Minibinder variants against a Burkholderiaceae DUF302 domain-containing protein

Target, the DUF302 domain-containing protein: MTNVFFSAADCVTPTMTAQTDTAAAFPSSVVTLQSKYDFEATVSRLKAALAAHGVTLFADIDQSAAATKAGTSLRPTRLLLFGNPKAGTPVMEANPHAALELPLKAVVWEDSGSAVWVDYQDVTATLALDYKVDANQIAPLKLMPTLLSGALA

Starting binder: QEFFFLDADEEELEAFEPPLRAQAKKNLEAAGYDLSDPAEMEELFEIAVSVWRYEYRELREERQ

Predicted starting complex, target first:
């Protein structure tokens, strides 16, 4: 077990912080978009784009509200879970473990300067390399970054 | 600026928009959206069209 405590002077996450503060440290599977809309408009546009294109919204989780209920705080943060069962079911039939990677997810979040961001977890490489899912079953999922980008254009 | 065999010009893209709007309307209604206010309906269509136009640009750039 290597989960021992880090000292405060070392910053418990200097390795993680250093890795996440650089492009090489940030997971290449995460697509980050800056929105020109405010937080609620961004959430609304993403949900409308998904709905208009027949993508099912499975969950809309308000992480800031959850933080407040737990007695702490978090700047506006909204987790959206979405997908198309017609595309996702063959992936999970091919490898049931891949159900850990689905449904697809995006987070809308506001930074300390009030800029609004969308992070999308692009799981296509993970499904191919780690779950051995065939390229033809992954291909329908590759269009999602374009959908999200177009919703914010 | 360069046009390829598969590059649709703006006129071709505009011809496909009405069927795409009809499909978007069905999808939005199925998701529970209220489309009775024409201004709100047009705003939702603008979002759907923005996605389609972005997809079109992506396809043209991949052919470069």
């Amino acid at each position: 077990m290597t989960n021992v405590f880090f000292s405060a002077a070392d910053c418990v996450t200097p390795t993680m912080t250093a890795q996440t503060d650089t492009a090489a440290a940030f997971p290449s599977s995460v697509v980050t978009l800056q929105s020109k809309y405010d937080f609620e408009a961004t959430v609304s546009r993403l949900k409308a784009a998904l709905a208009a294109h027949g993508v099912t919204l499975f969950a809309d989780i308000d992480q800031s509200a959850a933080a407040t209920k737990a007695g702490t705080s978090l700047r506006p943060t909204r987790l959206l879970l979405f997908g198309n069962p017609k595309a996702g079911t063959p992936v999970m039939e091919a490898n049931p473990h891949a159900a850990l990677e689905l449904p697809l997810k995006a987070v809308v979040w506001e930074d300390s300067g009030s800029a609004v961001w969308v992070d999308y977890q692009d799981v296509t490489a993970t499904l191919a390399l780690d779950y051995k899912v065939d390229a033809n079953q992954i291909a329908p999922l590759k269009l999602m970054p374009t959908l999200l980008s177009g919703a914010l254009a | 600026q360069e046009f390829f065999f598969l590059d649709a010009d703006e006129e071709e893209l505009e011809a496909f928009e009405p069927p795409l709007r009809a499909q978007a309307k069905k999808n939005l209604e199925a998701a529970g959206y209220d489309l009775s206010d024409p201004a709100e309906m047009e705003e939702l269509f603008e979002i759907a069209v923005s996605v389609w136009r972005y997809e079109y640009r992506e396809l043209r750039e991949e052919r470069q």

All structures and binding effects described here are computed predictions, not measurements.

1. N27→Q/L28→V changes the binder's first helix. N27 hydrogen-bonds to the backbone of target A52 and touches G54, while L28 rests on target A51 and A52. The variant is predicted to bind far more weakly than the starting design, which is kept. The model cannot place it reliably on the target, so its contacts are unknown and neither swap can be singled out.

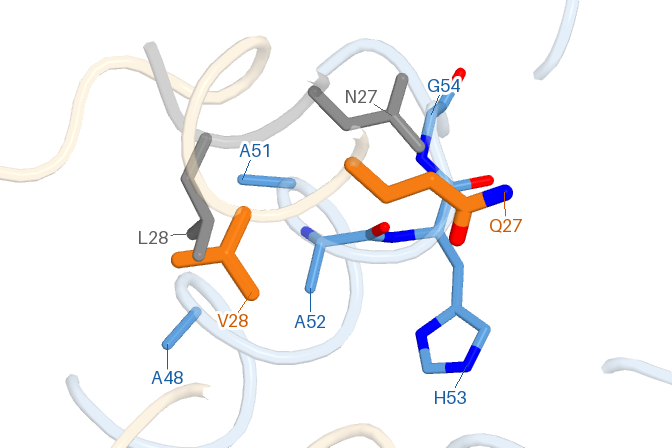
N27→Q/L28→V laid onto the earlier pose near target A51, A52 and G54, with old side chains gray, new ones orange and target residues blue. In every panel, a dashed line is a polar contact in that particular model; only those that persist from model to model count as bonds in the text.

2. V51→Y/Y54→N changes the second helix, where V51 sits among target H53, L147, G150 and A151, and Y54 covers target T146, S149 and G150. The swaps are predicted to weaken binding and are dropped. Y51 reaches only target T146 and L147, and N54 has no steady partner. Tyrosine may be too large for the space that valine fills.

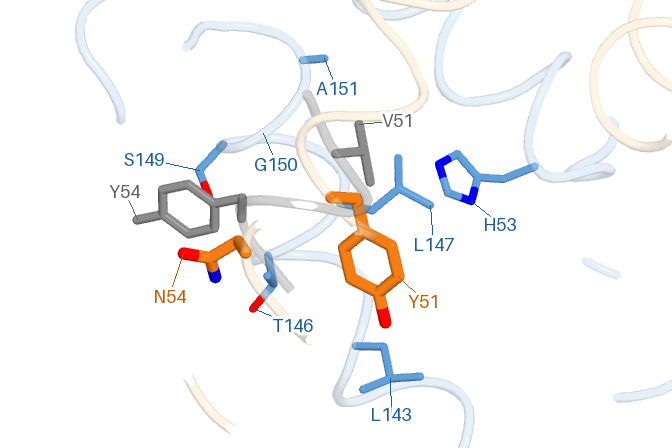
V51→Y/Y54→N beside target H53, T146, L147 and G150.

3. A24→Y/N27→Q replaces an alanine that grazes target A52 and the asparagine bonded to that residue's backbone. By the model, this variant is less likely to bind than the starting design. Y24 lies against target A52 and H53, and Q27 bonds to the backbone of target G54 instead. The shifted bond or the added bulk could be responsible.

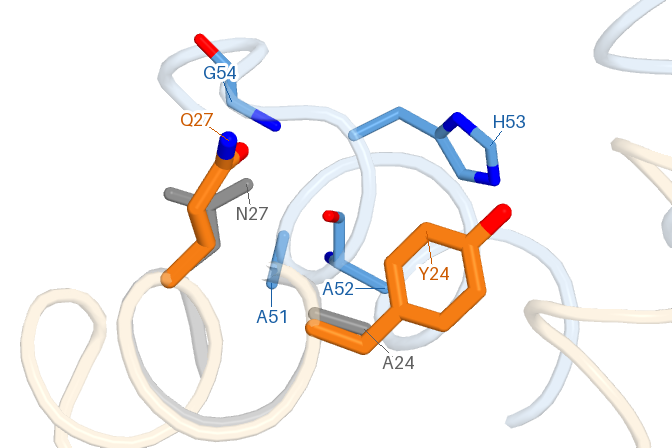
A24→Y/N27→Q with target A52, H53 and G54.

4. Y54→S/E55→M removes the ring over target T146, S149 and G150, along with a glutamate that touches T146. The variant is predicted to bind more tightly and becomes the best design so far. S54 makes only glancing contact, but M55 meets target L147, and binder E58 and L59 now reach target L143. Methionine probably suits these leucines better than a charged side chain does, though the swaps are not tested separately.

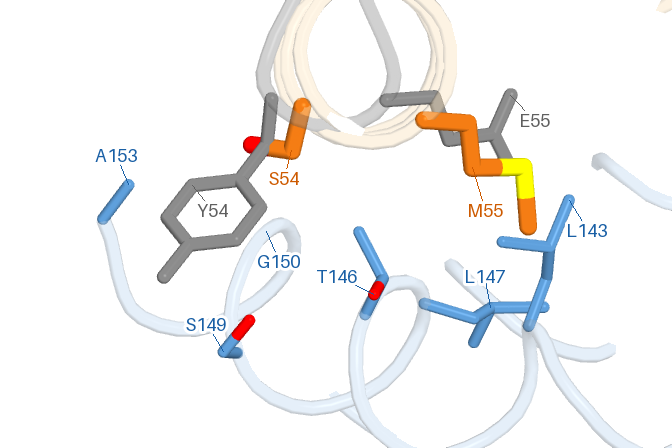
Y54→S/E55→M near target L143, T146, L147 and G150.

5. P19→A/L20→F alters first-helix residues that have no steady contact with the target. The pair is predicted to stabilize the complex and is carried forward with S54 and M55. F20 settles against target H53, while binder M55 moves from target L147 to H53, L143 and T146. The phenyl ring may help cover the histidine. A19 gains no contact, but replacing proline could steady the helix.

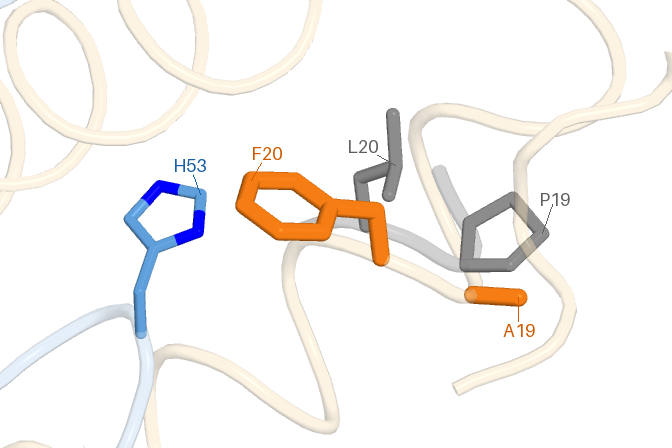
P19→A/L20→F with target H53.

6. F20→M/L59→K replaces the ring on target H53 and the leucine on target L143. Predicted binding is weaker than for the best design so far, variant 5. M20 loses hold of the histidine and K59 only brushes L143, which binder M55 and E58 also leave. Binder W52 gains a hydrogen bond to target H53, apparently too little to offset the lost nonpolar packing.

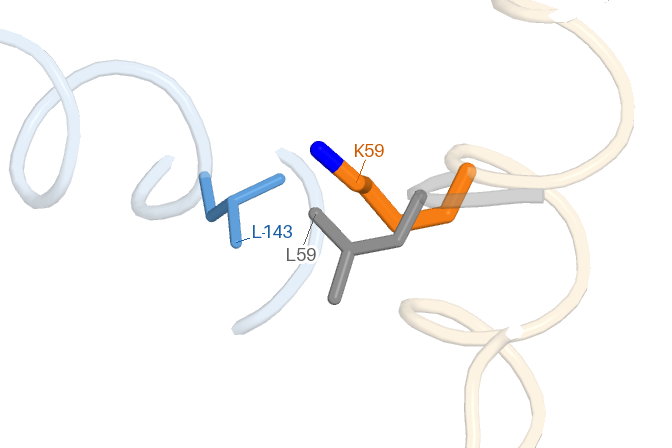
L59→K beside target L143.

7. E29→R/V51→T pairs a swap away from the interface with one at the valine among target H53, L147, G150 and A151. Together they are predicted to weaken binding. T51 keeps those neighbors and adds a hydrogen bond to H53, while R29 makes no steady contact. Threonine is close to valine in shape, so the cost may lie in burying a hydroxyl, although the charge reversal could also matter.

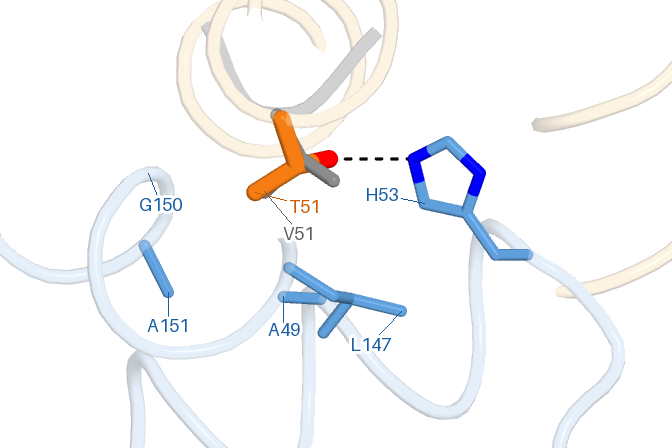
V51→T among target H53, L147, G150 and A151.

8. V51→T/S54→Y changes the same valine and restores tyrosine where serine skims target T146 and G150. Predicted binding is about unchanged, and variant 5 stays. T51 keeps valine's neighbors, and Y54 spreads over target T146, S149, G150 and A153, but binder A48 and S50 lose their hydrogen bonds to the target. The gains and losses may cancel.

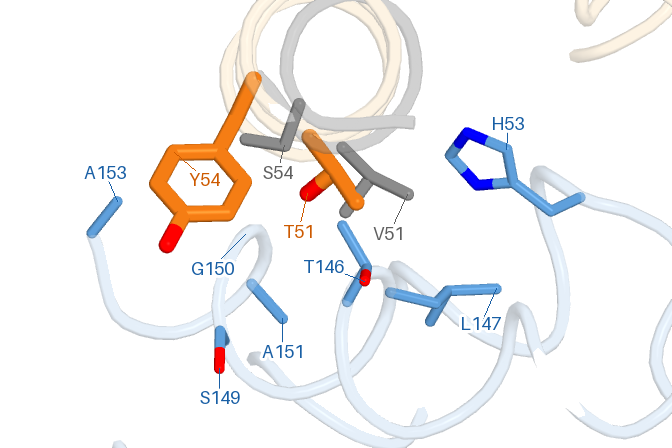
V51→T/S54→Y with target H53, T146, S149, G150 and A153.

9. F45→L/S54→Y replaces a phenylalanine with no steady target contact and the serine near target T146 and G150. This variant is predicted to bind about as tightly as variant 5 and is not adopted. Y54 again covers a wider patch, while binder Y33 and I47 lose some packing. A large side chain at position 54 seems to bring no net benefit.

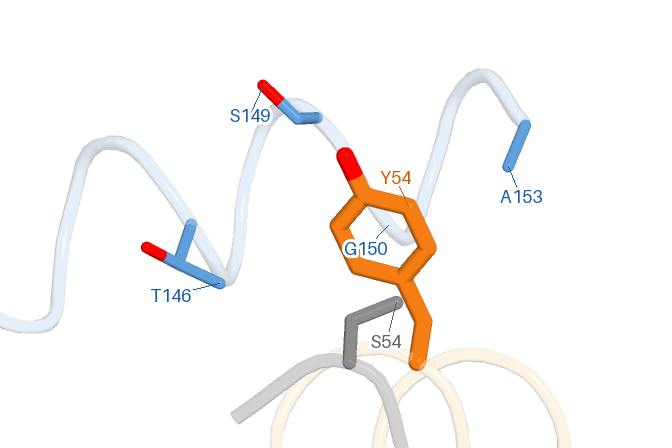
S54→Y beside target T146, S149, G150 and A153.

10. S50→G/V51→T changes the serine bonded to the backbone of target G150 and the valine between target H53 and L147. The swaps are predicted to destabilize the complex. G50 loses the bond, and T51 bonds to H53 but leaves L147. Besides these losses, glycine's flexibility may loosen the binder's helix.

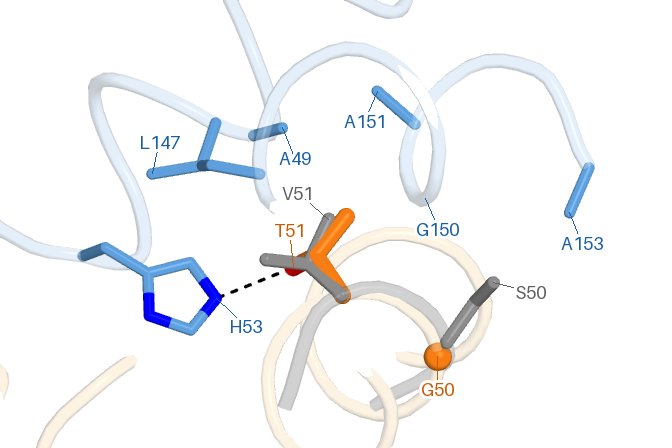
S50→G/V51→T near target H53, L147, G150 and A151.

11. L6→A/V51→T trims a loop leucine with no steady target partner and again replaces the valine against target H53 and L147. The model makes this variant less likely to bind than the best design so far. T51 hydrogen-bonds to H53 and gives up L147, while A6 stays off the target. The polar bond may be a poor trade for nonpolar packing, though an effect of A6 on the binder's fold is possible.

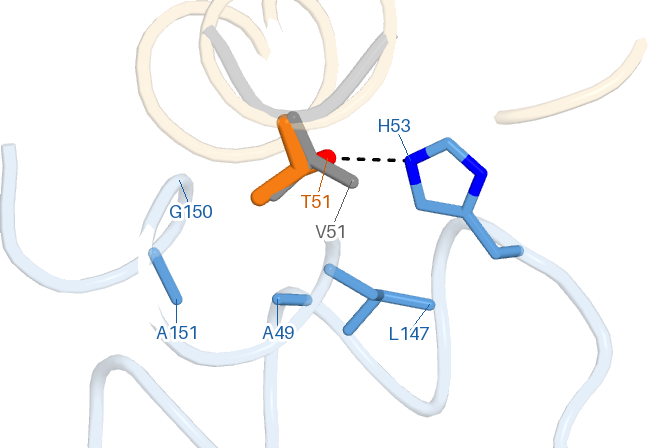
V51→T with target A49, H53, L147 and A151.

12. I47→F/L59→I alters the isoleucine lying on target R45, A49 and A151, and the leucine on target L143. The variant is predicted to bind more weakly. Both new residues keep those partners, and F47 adds target A48. However, the hydrogen bonds from binder A48 to target H53 and from binder S50 to target G150 disappear, perhaps because the larger ring nudges the second helix.

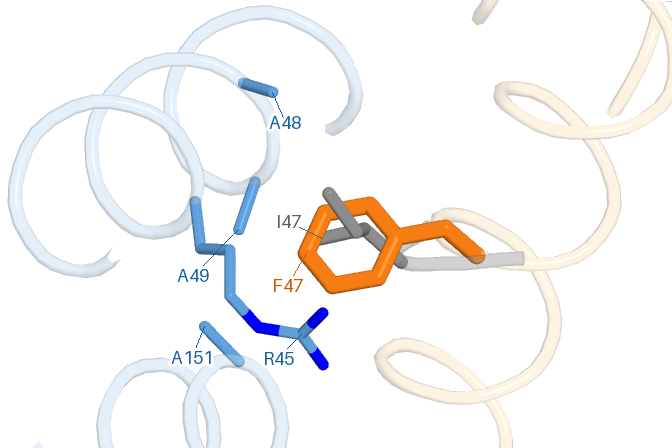
I47→F against target R45, A48, A49 and A151.

13. F20→Y/A48→I changes binder residues that meet target H53, F20 through its ring and A48 through a backbone hydrogen bond. Weaker binding is predicted. Y20 touches and bonds to H53, while I48 loses the backbone bond and contacts target A52. Binder M55 leaves H53, and binder E58 and L59 leave target L143, suggesting that crowding near the histidine disturbs the helix farther along.

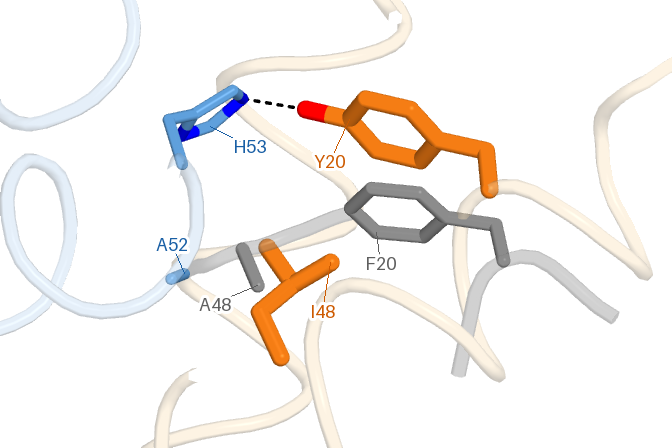
F20→Y/A48→I beside target A52 and H53.

14. A31→I/M55→L replaces an alanine that grazes target A51 and the methionine spanning target H53, L143 and T146. The pair is predicted to destabilize the complex greatly. I31 presses on A51, and L55 no longer reaches H53. Binder N27 shifts its hydrogen bond from the backbone of target A52 to that of A51. Either a displaced first helix or leucine's shorter reach could explain the loss.

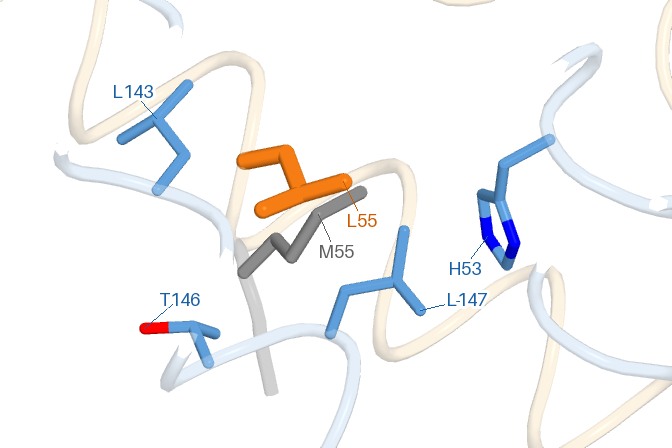
M55→L with target H53, L143, T146 and L147.

15. A24→F/V51→T enlarges the alanine that brushes target A52 and changes the valine beside target H53. By the model, the variant is far less likely to bind. F24 lies on A52 and H53, binder F20 loses the histidine, and T51 bonds to the backbone of target A151. The drop exceeds that of the earlier T51 variants, which suggests that the new ring crowds out F20.

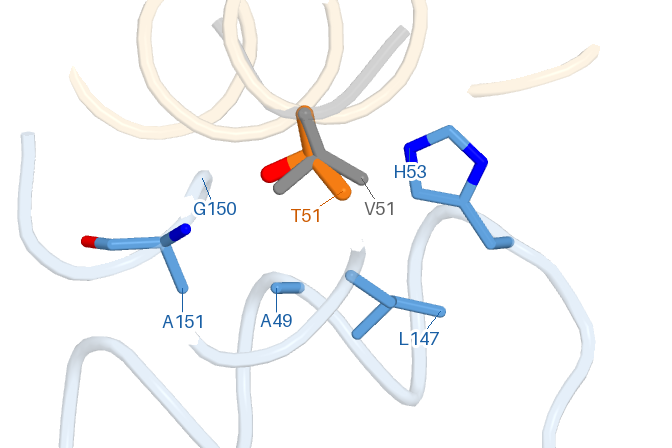
V51→T near target H53, L147, G150 and A151.

16. Y33→W/L59→F replaces the loop tyrosine, which bonds to the backbone of target A48 and touches A51, and the leucine on target L143. These swaps are predicted to weaken binding. W33 rests on target K47 and A48 without the bond, and neither F59 nor binder M55 holds L143. Both the missing hydroxyl and a poorer fit at position 59 are plausible causes.

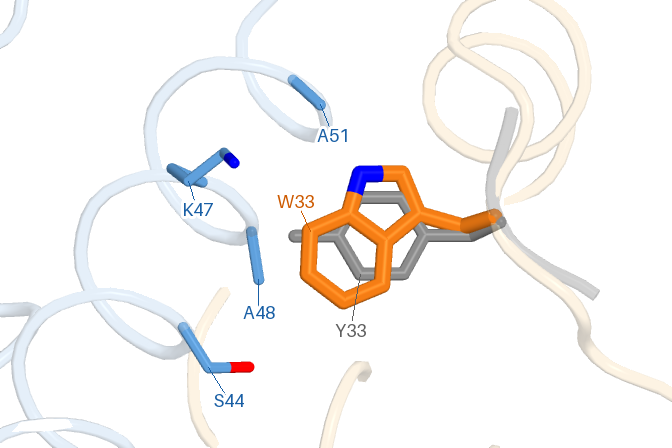
Y33→W near target K47, A48 and A51, with the old binder laid onto the new pose.

17. V51→T/R63→L changes the valine against target H53 and L147, plus an arginine with no steady target contact. The complex is predicted to be less stable than with variant 5. T51 bonds to H53 and trades L147 for target A49, binder M55 moves from target L143 to L147, and L63 finds no partner. A hydroxyl in a largely nonpolar site is again a possible cost.

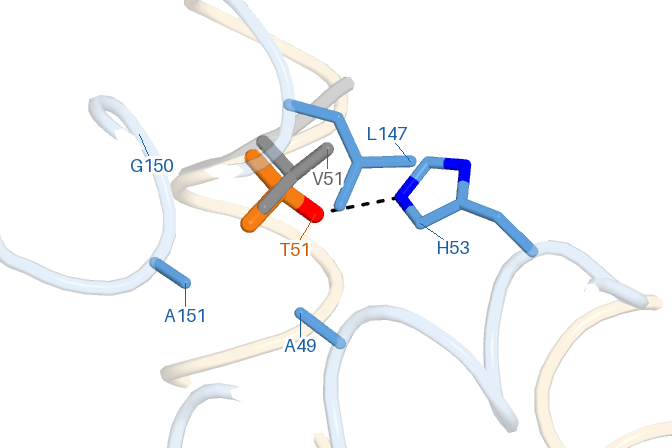
V51→T beside target A49, H53, G150 and A151.

18. V51→N/E58→K replaces the valine among target H53, L147, G150 and A151, and the glutamate on target L143. The variant is predicted to bind far more weakly. N51 bonds to H53 and the backbone of L147 but packs only against G150, and K58 turns to target T146. Binder A48 and S50 lose their hydrogen bonds. Asparagine probably fills the site poorly, and the charge reversal may add to the loss.

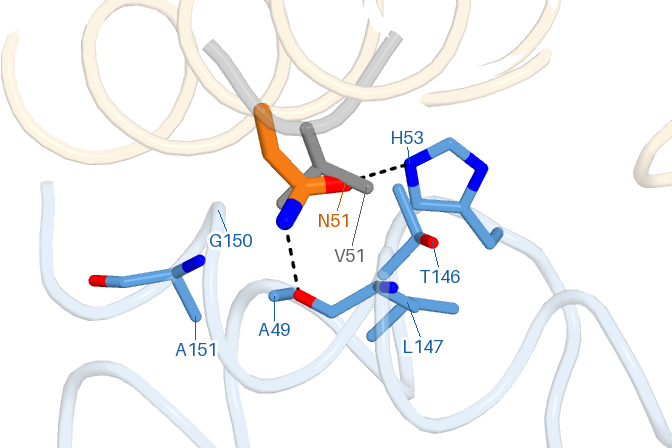
V51→N among target H53, L147, G150 and A151.

The best design overall is variant 5, which carries P19→A/L20→F/Y54→S/E55→M and is predicted to bind far more tightly than the starting design, with a confidently modelled interface.

Final binder: QEFFFLDADEEELEAFEPAFRAQAKKNLEAAGYDLSDPAEMEELFEIAVSVWRSMYRELREERQ

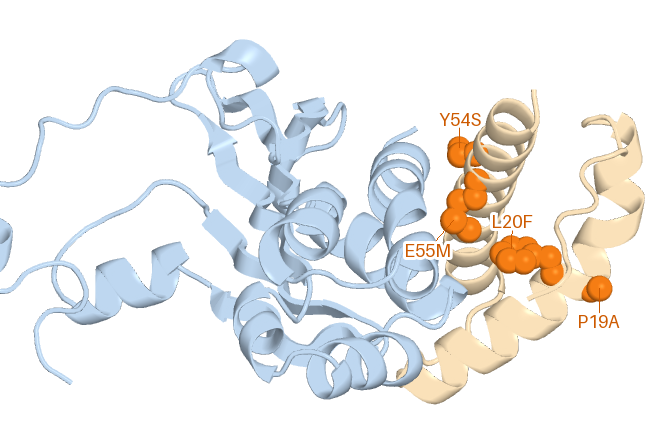
The final complex, with the target pale blue, the binder pale orange and side chains that differ from the start as orange spheres.

Against this target, the predictions favor closely fitted nonpolar side chains around target H53 and along the helix from L143 to A151. On the binder, that means a phenyl ring at 20, a compact valine at 51, a long, flexible methionine at 55, and aliphatic residues such as L28, I47 and L59, with E58 also resting on target L143. Serine appears sufficient at 54. The favored hydrogen bonds all involve backbone: binder N27, Y33 and S50 reach the main chain of target A52, A48 and G150 respectively, and the main chain of binder A48 meets target H53.

The predictions disfavor losing those bonds, adding bulk at binder positions 24, 31, 47 or 48, and placing a large or polar residue at 51, where even threonine at best breaks even. Every variant that adds a binder side-chain hydrogen bond to target H53 is predicted to bind more weakly, so covering that histidine seems preferable to giving it another polar partner. Because the swaps all come in pairs, these preferences for single positions remain inferences.